Student: The target is dipicolinate synthase from Gammaproteobacteria: MANPPTEELTILRWPEVSKRTGYKSKSHVEQLEKKGLFPPSVKIGSRAKGWVSVEITEWIQERIAESRGKMGDAA

The starting nanobody, numbered sequentially along its chain, is: QVQLVETGGGSVQAGDSLTLSCAASERISSIHRMGWYRQVPGKEREPVAALYVLTDGTNYADSVEGRFTISRDNAKNTMYLRMSSLKPEDTAVYYCAAHVRLGPLEFKKYWGQGTQVTVSS

Modelled complex:
Amino acid sequence: MANPPTEELTILRWPEVSKRTGYKSKSHVEQLEKKGLFPPSVKIGSRAKGWVSVEITEWIQERIAESRGKMGDAA
Amino acid sequence: QVQLVETGGGSVQAGDSLTLSCAASERISSIHRMGWYRQVPGKEREPVAALYVLTDGTNYADSVEGRFTISRDNAKNTMYLRMSSLKPEDTAVYYCAAHVRLGPLEFKKYWGQGTQVTVSS
């Protein structure tokens, strides 16, 4: 087997983002986005938006690493 | 190991523009996220702008949206923060940062030494 599969770039809509991140409030996540604490949404039409799957995955992984002491600051 | 060097800080008047530069010792295309933070004495560093390198996605703090623009030049291995319509409340030490994945669940954030921006009314 080659290396683990590379995650495909897909656009996730809010229900999937909610399911993956555990956040239940879209407005709370949008507030985090405006503070630079959540990946930016991508407009996918005049009234639709989503989030990039790889960036959501990386955000989740960062939260896990931080919780488990695997997030360090370099000088 | 990533080293970051900020330049471009200085003193300006309210309403002026200023561009900060952040030169990186590693290729920016190899870093998954970069950004700018700022710190006022007595407060914690706060995020100002972020750049997601894979997609060129950006986000900004509400206080700077519409006035600041983050960008990069891969050929010069440099990230920029163009600041316009500066206000006295933008006065701070500005730091660039690189968020580097060291493993599946291990990350490290590298910081520059900071550059002072002072905006007089």

Tutor: Every structure and binding effect we discuss is a computed prediction rather than a measurement.

Student: Does the binder gain or lose affinity with N to G at position 59 and F to L at position 107?

Tutor: It is predicted to lose affinity. Binder N59 in CDR2 hydrogen-bonds to the target's F38 backbone, while F107 in CDR3 rests against target Q61, E62, A65 and M71. Smaller side chains may give up these contacts, but the variant has no reliable pose to check. The starting design remains our baseline.

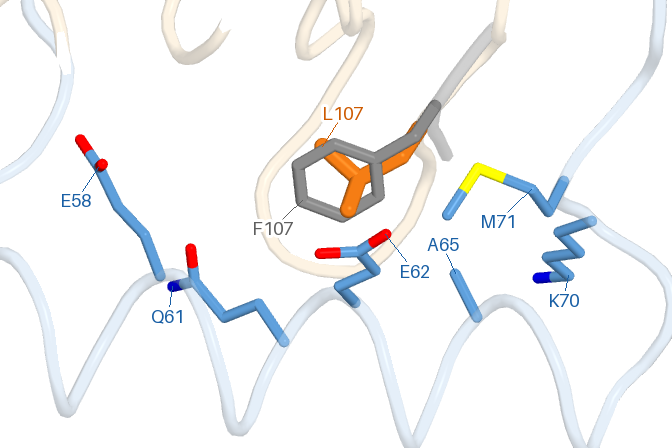
F to L at position 107 near target Q61, E62, A65 and M71, with the old side chain gray, the new one orange and target residues blue. Here and below, any dashes link polar atoms that lie close in one sampled model; the text counts only contacts that most of the models share.

Student: Would R to D at position 33, with P to T at position 104, help or hurt?

Tutor: Hurt badly, by prediction. Binder R33 in CDR1 forms a salt bridge with target E62, whereas P104 in CDR3 only grazes target Q61. The variant cannot be placed confidently. Repulsion between aspartate and E62 is plausible, though this step doesn't separate the replacements.

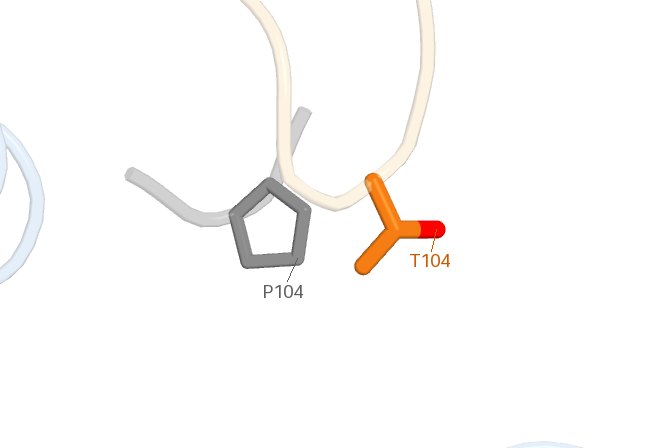
P to T at position 104, overlaid on the baseline pose, with no target residue near enough to draw.

Student: What does R to P at position 33 alone do to target engagement?

Tutor: Much weaker engagement is expected, with no dependable pose. Proline may distort the loop, but like aspartate it also removes the positive charge facing target E62, which suggests that the salt bridge matters.

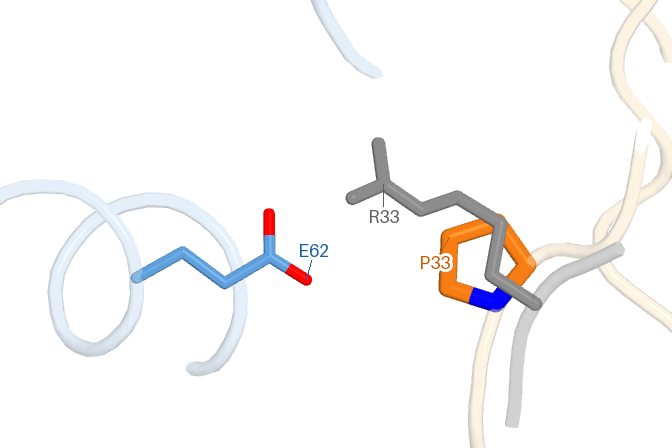
R to P at position 33, overlaid on the baseline pose beside target E62.

Student: Does L to F at position 105, with Y to F at position 110, help or hurt?

Tutor: Neither: predicted binding is about the same, so the baseline stays. In CDR3, position 105 still lies against target Q61 and I64, and 110 against target A74. Binder N59 adds a contact with target G36. Both sites seem to tolerate phenylalanine, and the tyrosine hydroxyl looks dispensable.

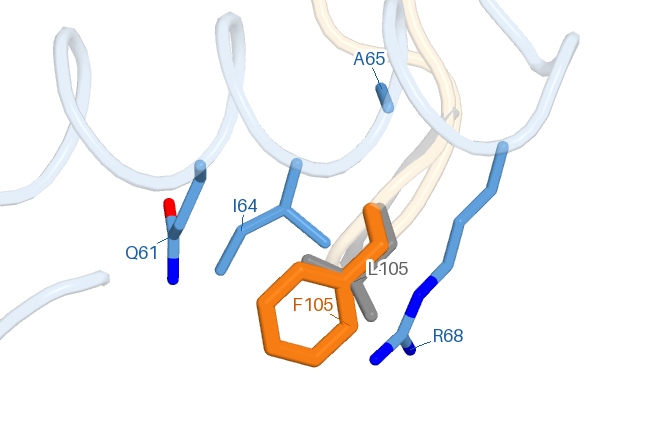
L to F at position 105 beside target Q61, I64, A65 and R68.

Student: Would you expect R to H at position 101 and L to P at position 105 to loosen the hold?

Tutor: Yes, the modelled hold loosens. In CDR3, R101 makes a salt bridge with target E58 and a hydrogen bond to Q61, while binder L105 covers target Q61 and I64. The new pose is uncertain. Histidine is shorter and mostly neutral, and proline constrains the backbone, so either could be responsible.

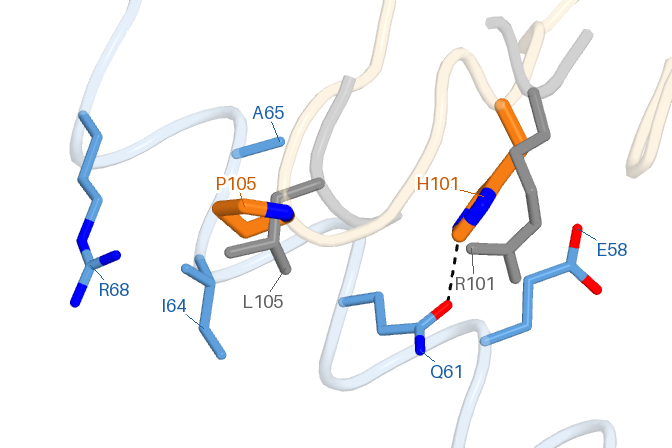
R to H at position 101 and L to P at position 105 near target E58, Q61 and I64.

Student: Is Y to W at position 52, with H to I at position 99, affinity-enhancing or affinity-reducing?

Tutor: It is expected to be enhancing, and both replacements enter the baseline. In CDR2, Y52 contacts target P39, P40 and E55; the larger tryptophan leaves P40 but reaches E58 and W59. In CDR3, H99 only brushes target E62, whereas isoleucine meets the nonpolar M71. Binder H32 also settles against target E62. The added packing may outweigh two costs: binder R101 loses its salt bridge, and binder R33 nears the target's similarly charged R63. Neither replacement can take sole credit.

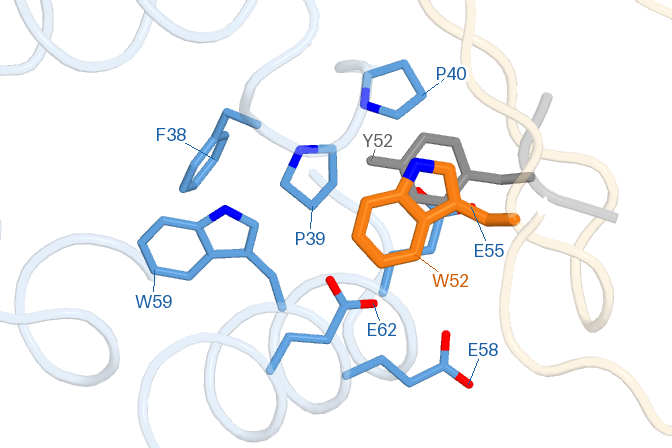
Y to W at position 52 among target P39, P40, E55, E58 and W59.

Student: Tell me whether R to L at position 33, with G to N at position 57, gains or loses affinity.

Tutor: It loses a great deal of predicted affinity and has no trustworthy pose. Leucine cannot keep the salt bridge to target E62, consistent with the earlier steps at position 33. Binder G57 in CDR2 only skims target P40 and E55, though adding a side chain there may also contribute.

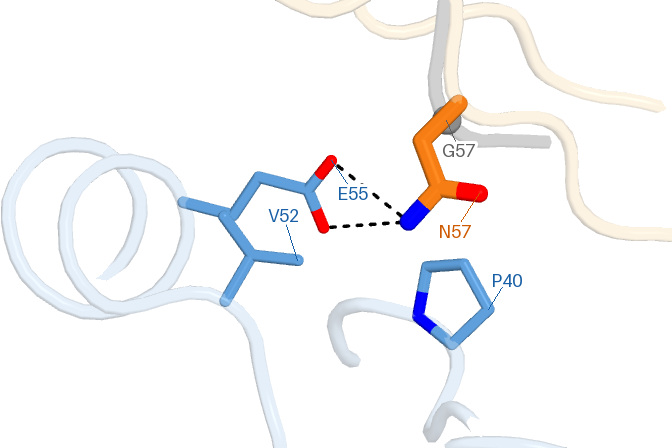
G to N at position 57 near target P40, V52 and E55.

Student: Would W to R at position 52 help or hurt the interaction?

Tutor: Help greatly, in the prediction, so R52 joins the baseline. Arginine gives up the ring's contacts with target P39 and W59, stays against E55 and forms salt bridges with E58 and E62. Binder T55 gains contact with target V54, binder H32 loses its packing against target E62, and binder R33 is clear of target R63. This acidic helix face apparently prefers a positive charge to an aromatic ring.

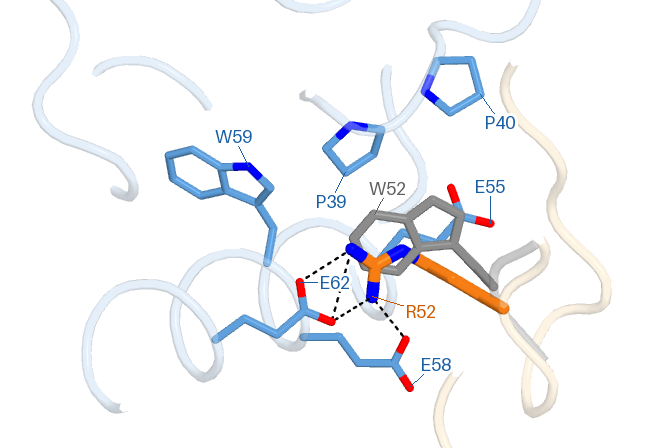
W to R at position 52 facing target E55, E58, W59 and E62.

Student: Predict the consequence of R to G at position 101 and F to I at position 107.

Tutor: Engagement is predicted to be far weaker, and the pose is unresolved. Glycine cannot supply R101's side-chain hydrogen bond to target Q61. Branched isoleucine probably fits poorly where the flat ring lies across target Q61, E62, A65 and M71. Either loss could dominate.

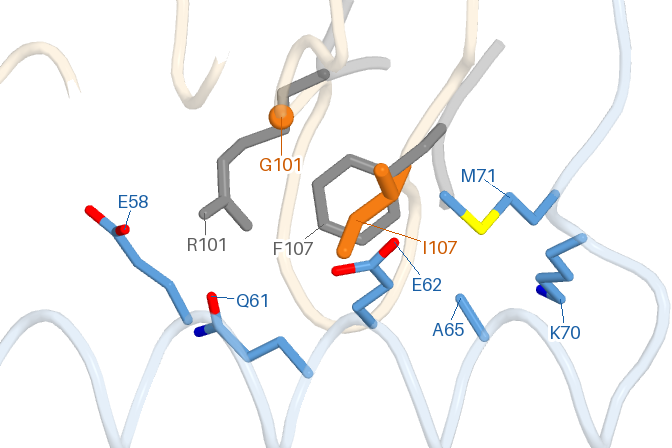
R to G at position 101 and F to I at position 107 near target E58, Q61, A65 and M71.

Student: Does N to Y at position 59, with K to L at position 108, help or hurt?

Tutor: It helps computed binding, and both are carried forward. In the baseline, binder N59 has only glancing contact with target G36, F38 and P40. Tyrosine reaches further, hydrogen-bonding to the target's K34 backbone and lying against K35 and G36, although binder framework residue D62 loses its contacts with K34. In CDR3, leucine keeps lysine's contacts with target D73 and A74 and adds G72. The gain could come from either site.

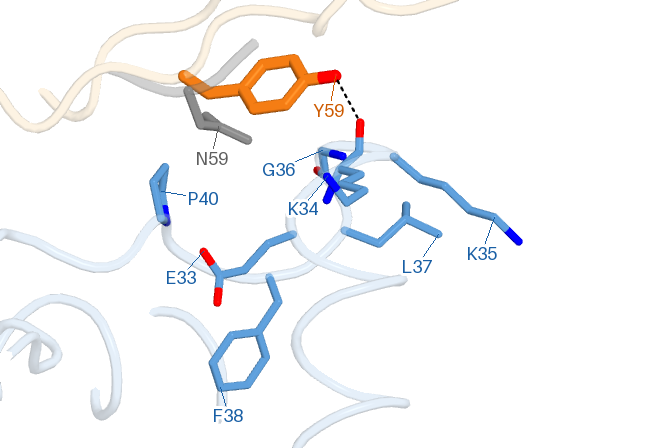
N to Y at position 59 beside target K34, K35, G36 and F38.

Student: Would Y to F at position 59 and F to I at position 107 loosen the hold?

Tutor: Yes, the predicted hold loosens sharply, leaving no convincing pose. Phenylalanine lacks the hydroxyl to bond with the target's K34 backbone, and isoleucine again removes the ring at 107. Suspicion of that ring's importance grows, but none of these steps replaces it alone.

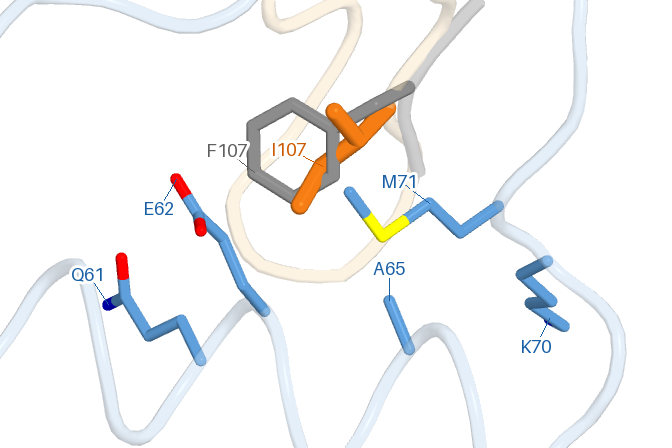
F to I at position 107 near target Q61, E62, A65 and M71.

Student: Is L to V at position 108 expected to enhance or reduce affinity?

Tutor: It is expected to do neither, so the baseline keeps leucine. The shorter valine loses target G72 but still meets D73 and A74, suggesting that the G72 contact is worth little.

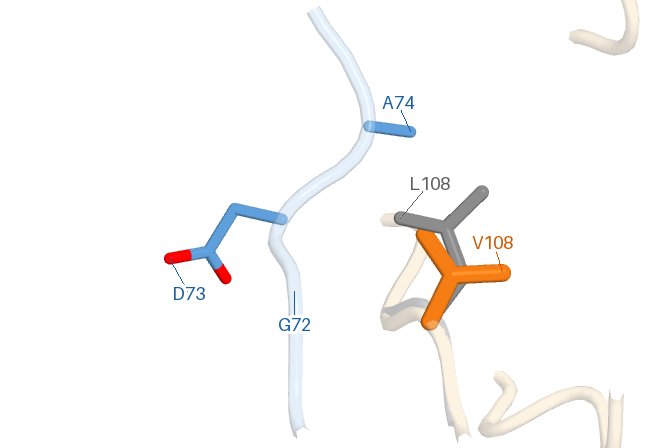
L to V at position 108 alongside target G72, D73 and A74.

Student: Does H to N at position 32 gain or lose affinity?

Tutor: A large loss is predicted. Binder H32 in CDR1 leans on target E58 and hydrogen-bonds to E62. Asparagine instead makes only a hydrogen bond to E58, and binder T55 loses contact with target V54. Histidine's ring seems to combine packing and reach in a way the small amide cannot.

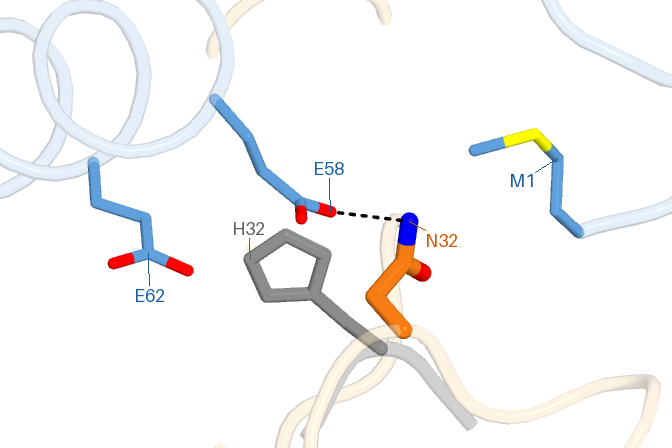
H to N at position 32 near target E58 and E62.

Student: Would L to W at position 54 help or hurt?

Tutor: Hurt, according to the prediction. Binder L54 in CDR2 makes a nonpolar contact with the target's V54. Tryptophan meets target P4 and P5 instead, perhaps because it is too bulky for leucine's place.

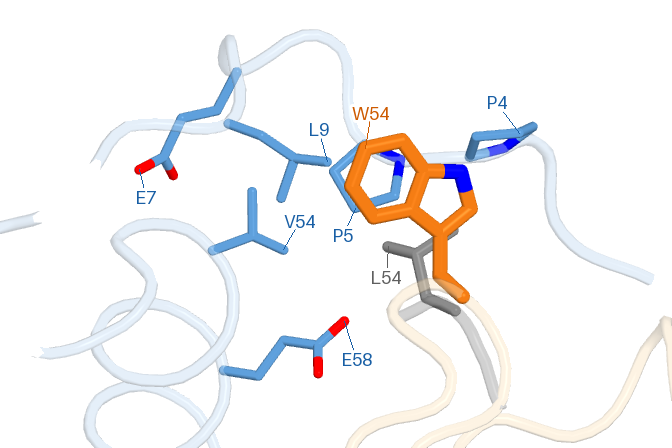
L to W at position 54 with target P4, P5 and V54.

Student: What happens to engagement with H to R at position 32 and K to L at position 109?

Tutor: It is expected to be much weaker, with no reliable placement. Arginine may not reproduce histidine's fit against target E58 and E62, despite its suitable charge. Binder K109 in CDR3 touches target M71 and makes backbone hydrogen bonds with G72 and A74. Leucine could keep those bonds in principle, so the contacts don't settle the cause.

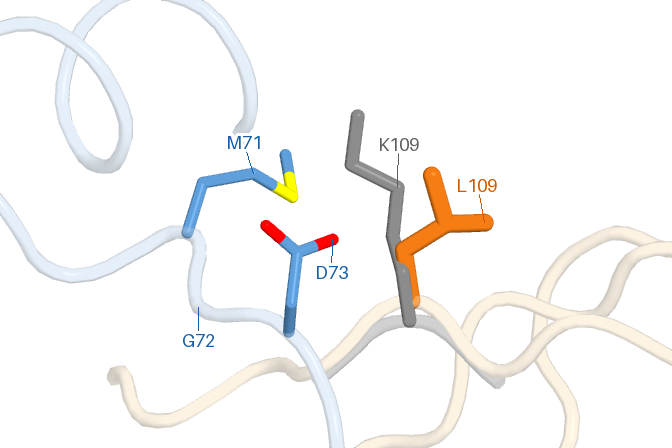
K to L at position 109, overlaid on the baseline pose beside target M71, G72 and D73.

Student: Is R to N at position 52 affinity-enhancing or affinity-reducing?

Tutor: It is expected to be strongly reducing. The salt bridges to target E58 and E62 and the packing against E55 give way to a hydrogen bond with E58. Binder L54 also parts from target V54. Together with the aromatic residues seen here, this suggests that length and positive charge serve best.

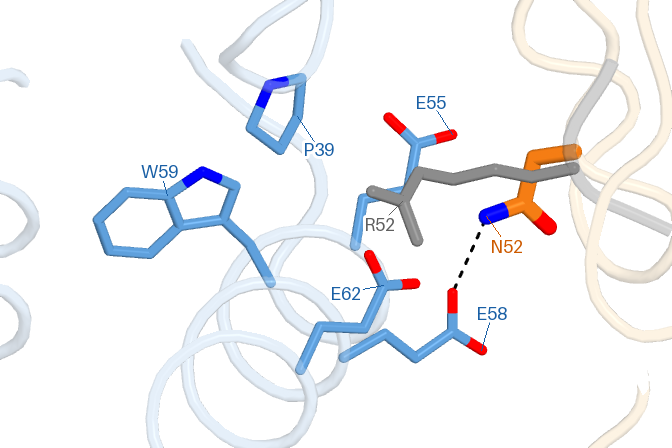
R to N at position 52 facing target E55, E58 and E62.

Student: Does T to F at position 55, with L to S at position 108, gain or lose affinity?

Tutor: Predicted affinity falls steeply, and the pose is uncertain. Binder T55 in CDR2 nestles against target V54 and E55 and hydrogen-bonds to E55. Phenylalanine cannot make that bond and may crowd the site, while serine offers target G72, D73 and A74 less surface than leucine does. This step cannot separate the two effects.

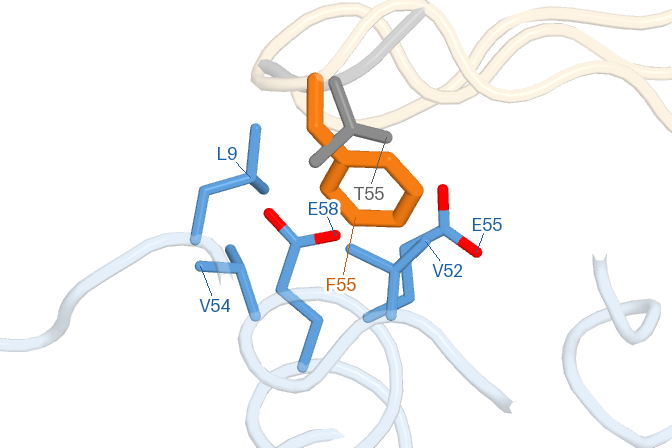
T to F at position 55, overlaid on the baseline pose near target V52, V54 and E55.

Student: Which design comes out best overall?

Tutor: The current baseline, which is predicted to bind far better than the start: QVQLVETGGGSVQAGDSLTLSCAASERISSIHRMGWYRQVPGKEREPVAALRVLTDGTYYADSVEGRFTISRDNAKNTMYLRMSSLKPEDTAVYYCAAIVRLGPLEFLKYWGQGTQVTVSS

It carries Y to R at position 52, N to Y at position 59, H to I at position 99 and K to L at position 108, and its interface is modelled with confidence.

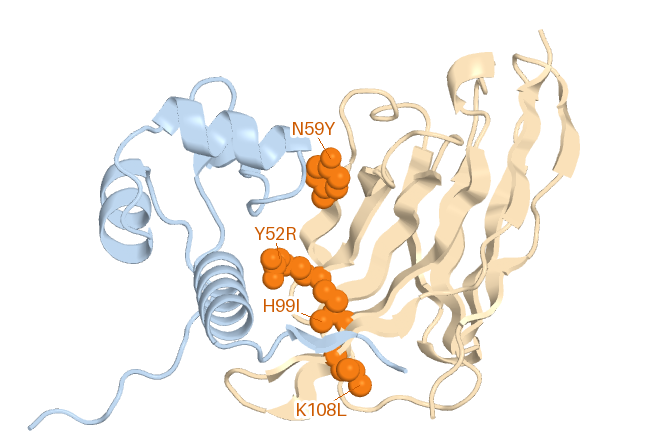
The final complex, with the target pale blue, the binder pale orange and side chains that differ from the start as orange spheres.

Student: So what does this target want from a binder?

Tutor: The predictions favor long, positive side chains facing its acidic helix: binder R52 bridging target E58 and E62, and binder R33 pairing with E62. Nearby, they favor histidine over asparagine at 32 and leucine over tryptophan at 54. Single replacements support all four choices.

Paired replacements give less certain support to a small hydrogen-bonding residue at 55, tyrosine at 59, a nonpolar residue at 99 and phenylalanine at 107. Binder positions 107 and 109 also pair their backbones with the target's K70 to A74 stretch, while 105, 108 and 110 tolerate the conservative nonpolar replacements tried.

The predictions argue against removing the charge at 33 or 52, adding bulk at 54 and, more tentatively, enlarging 55 or giving up R101 or the ring at 107.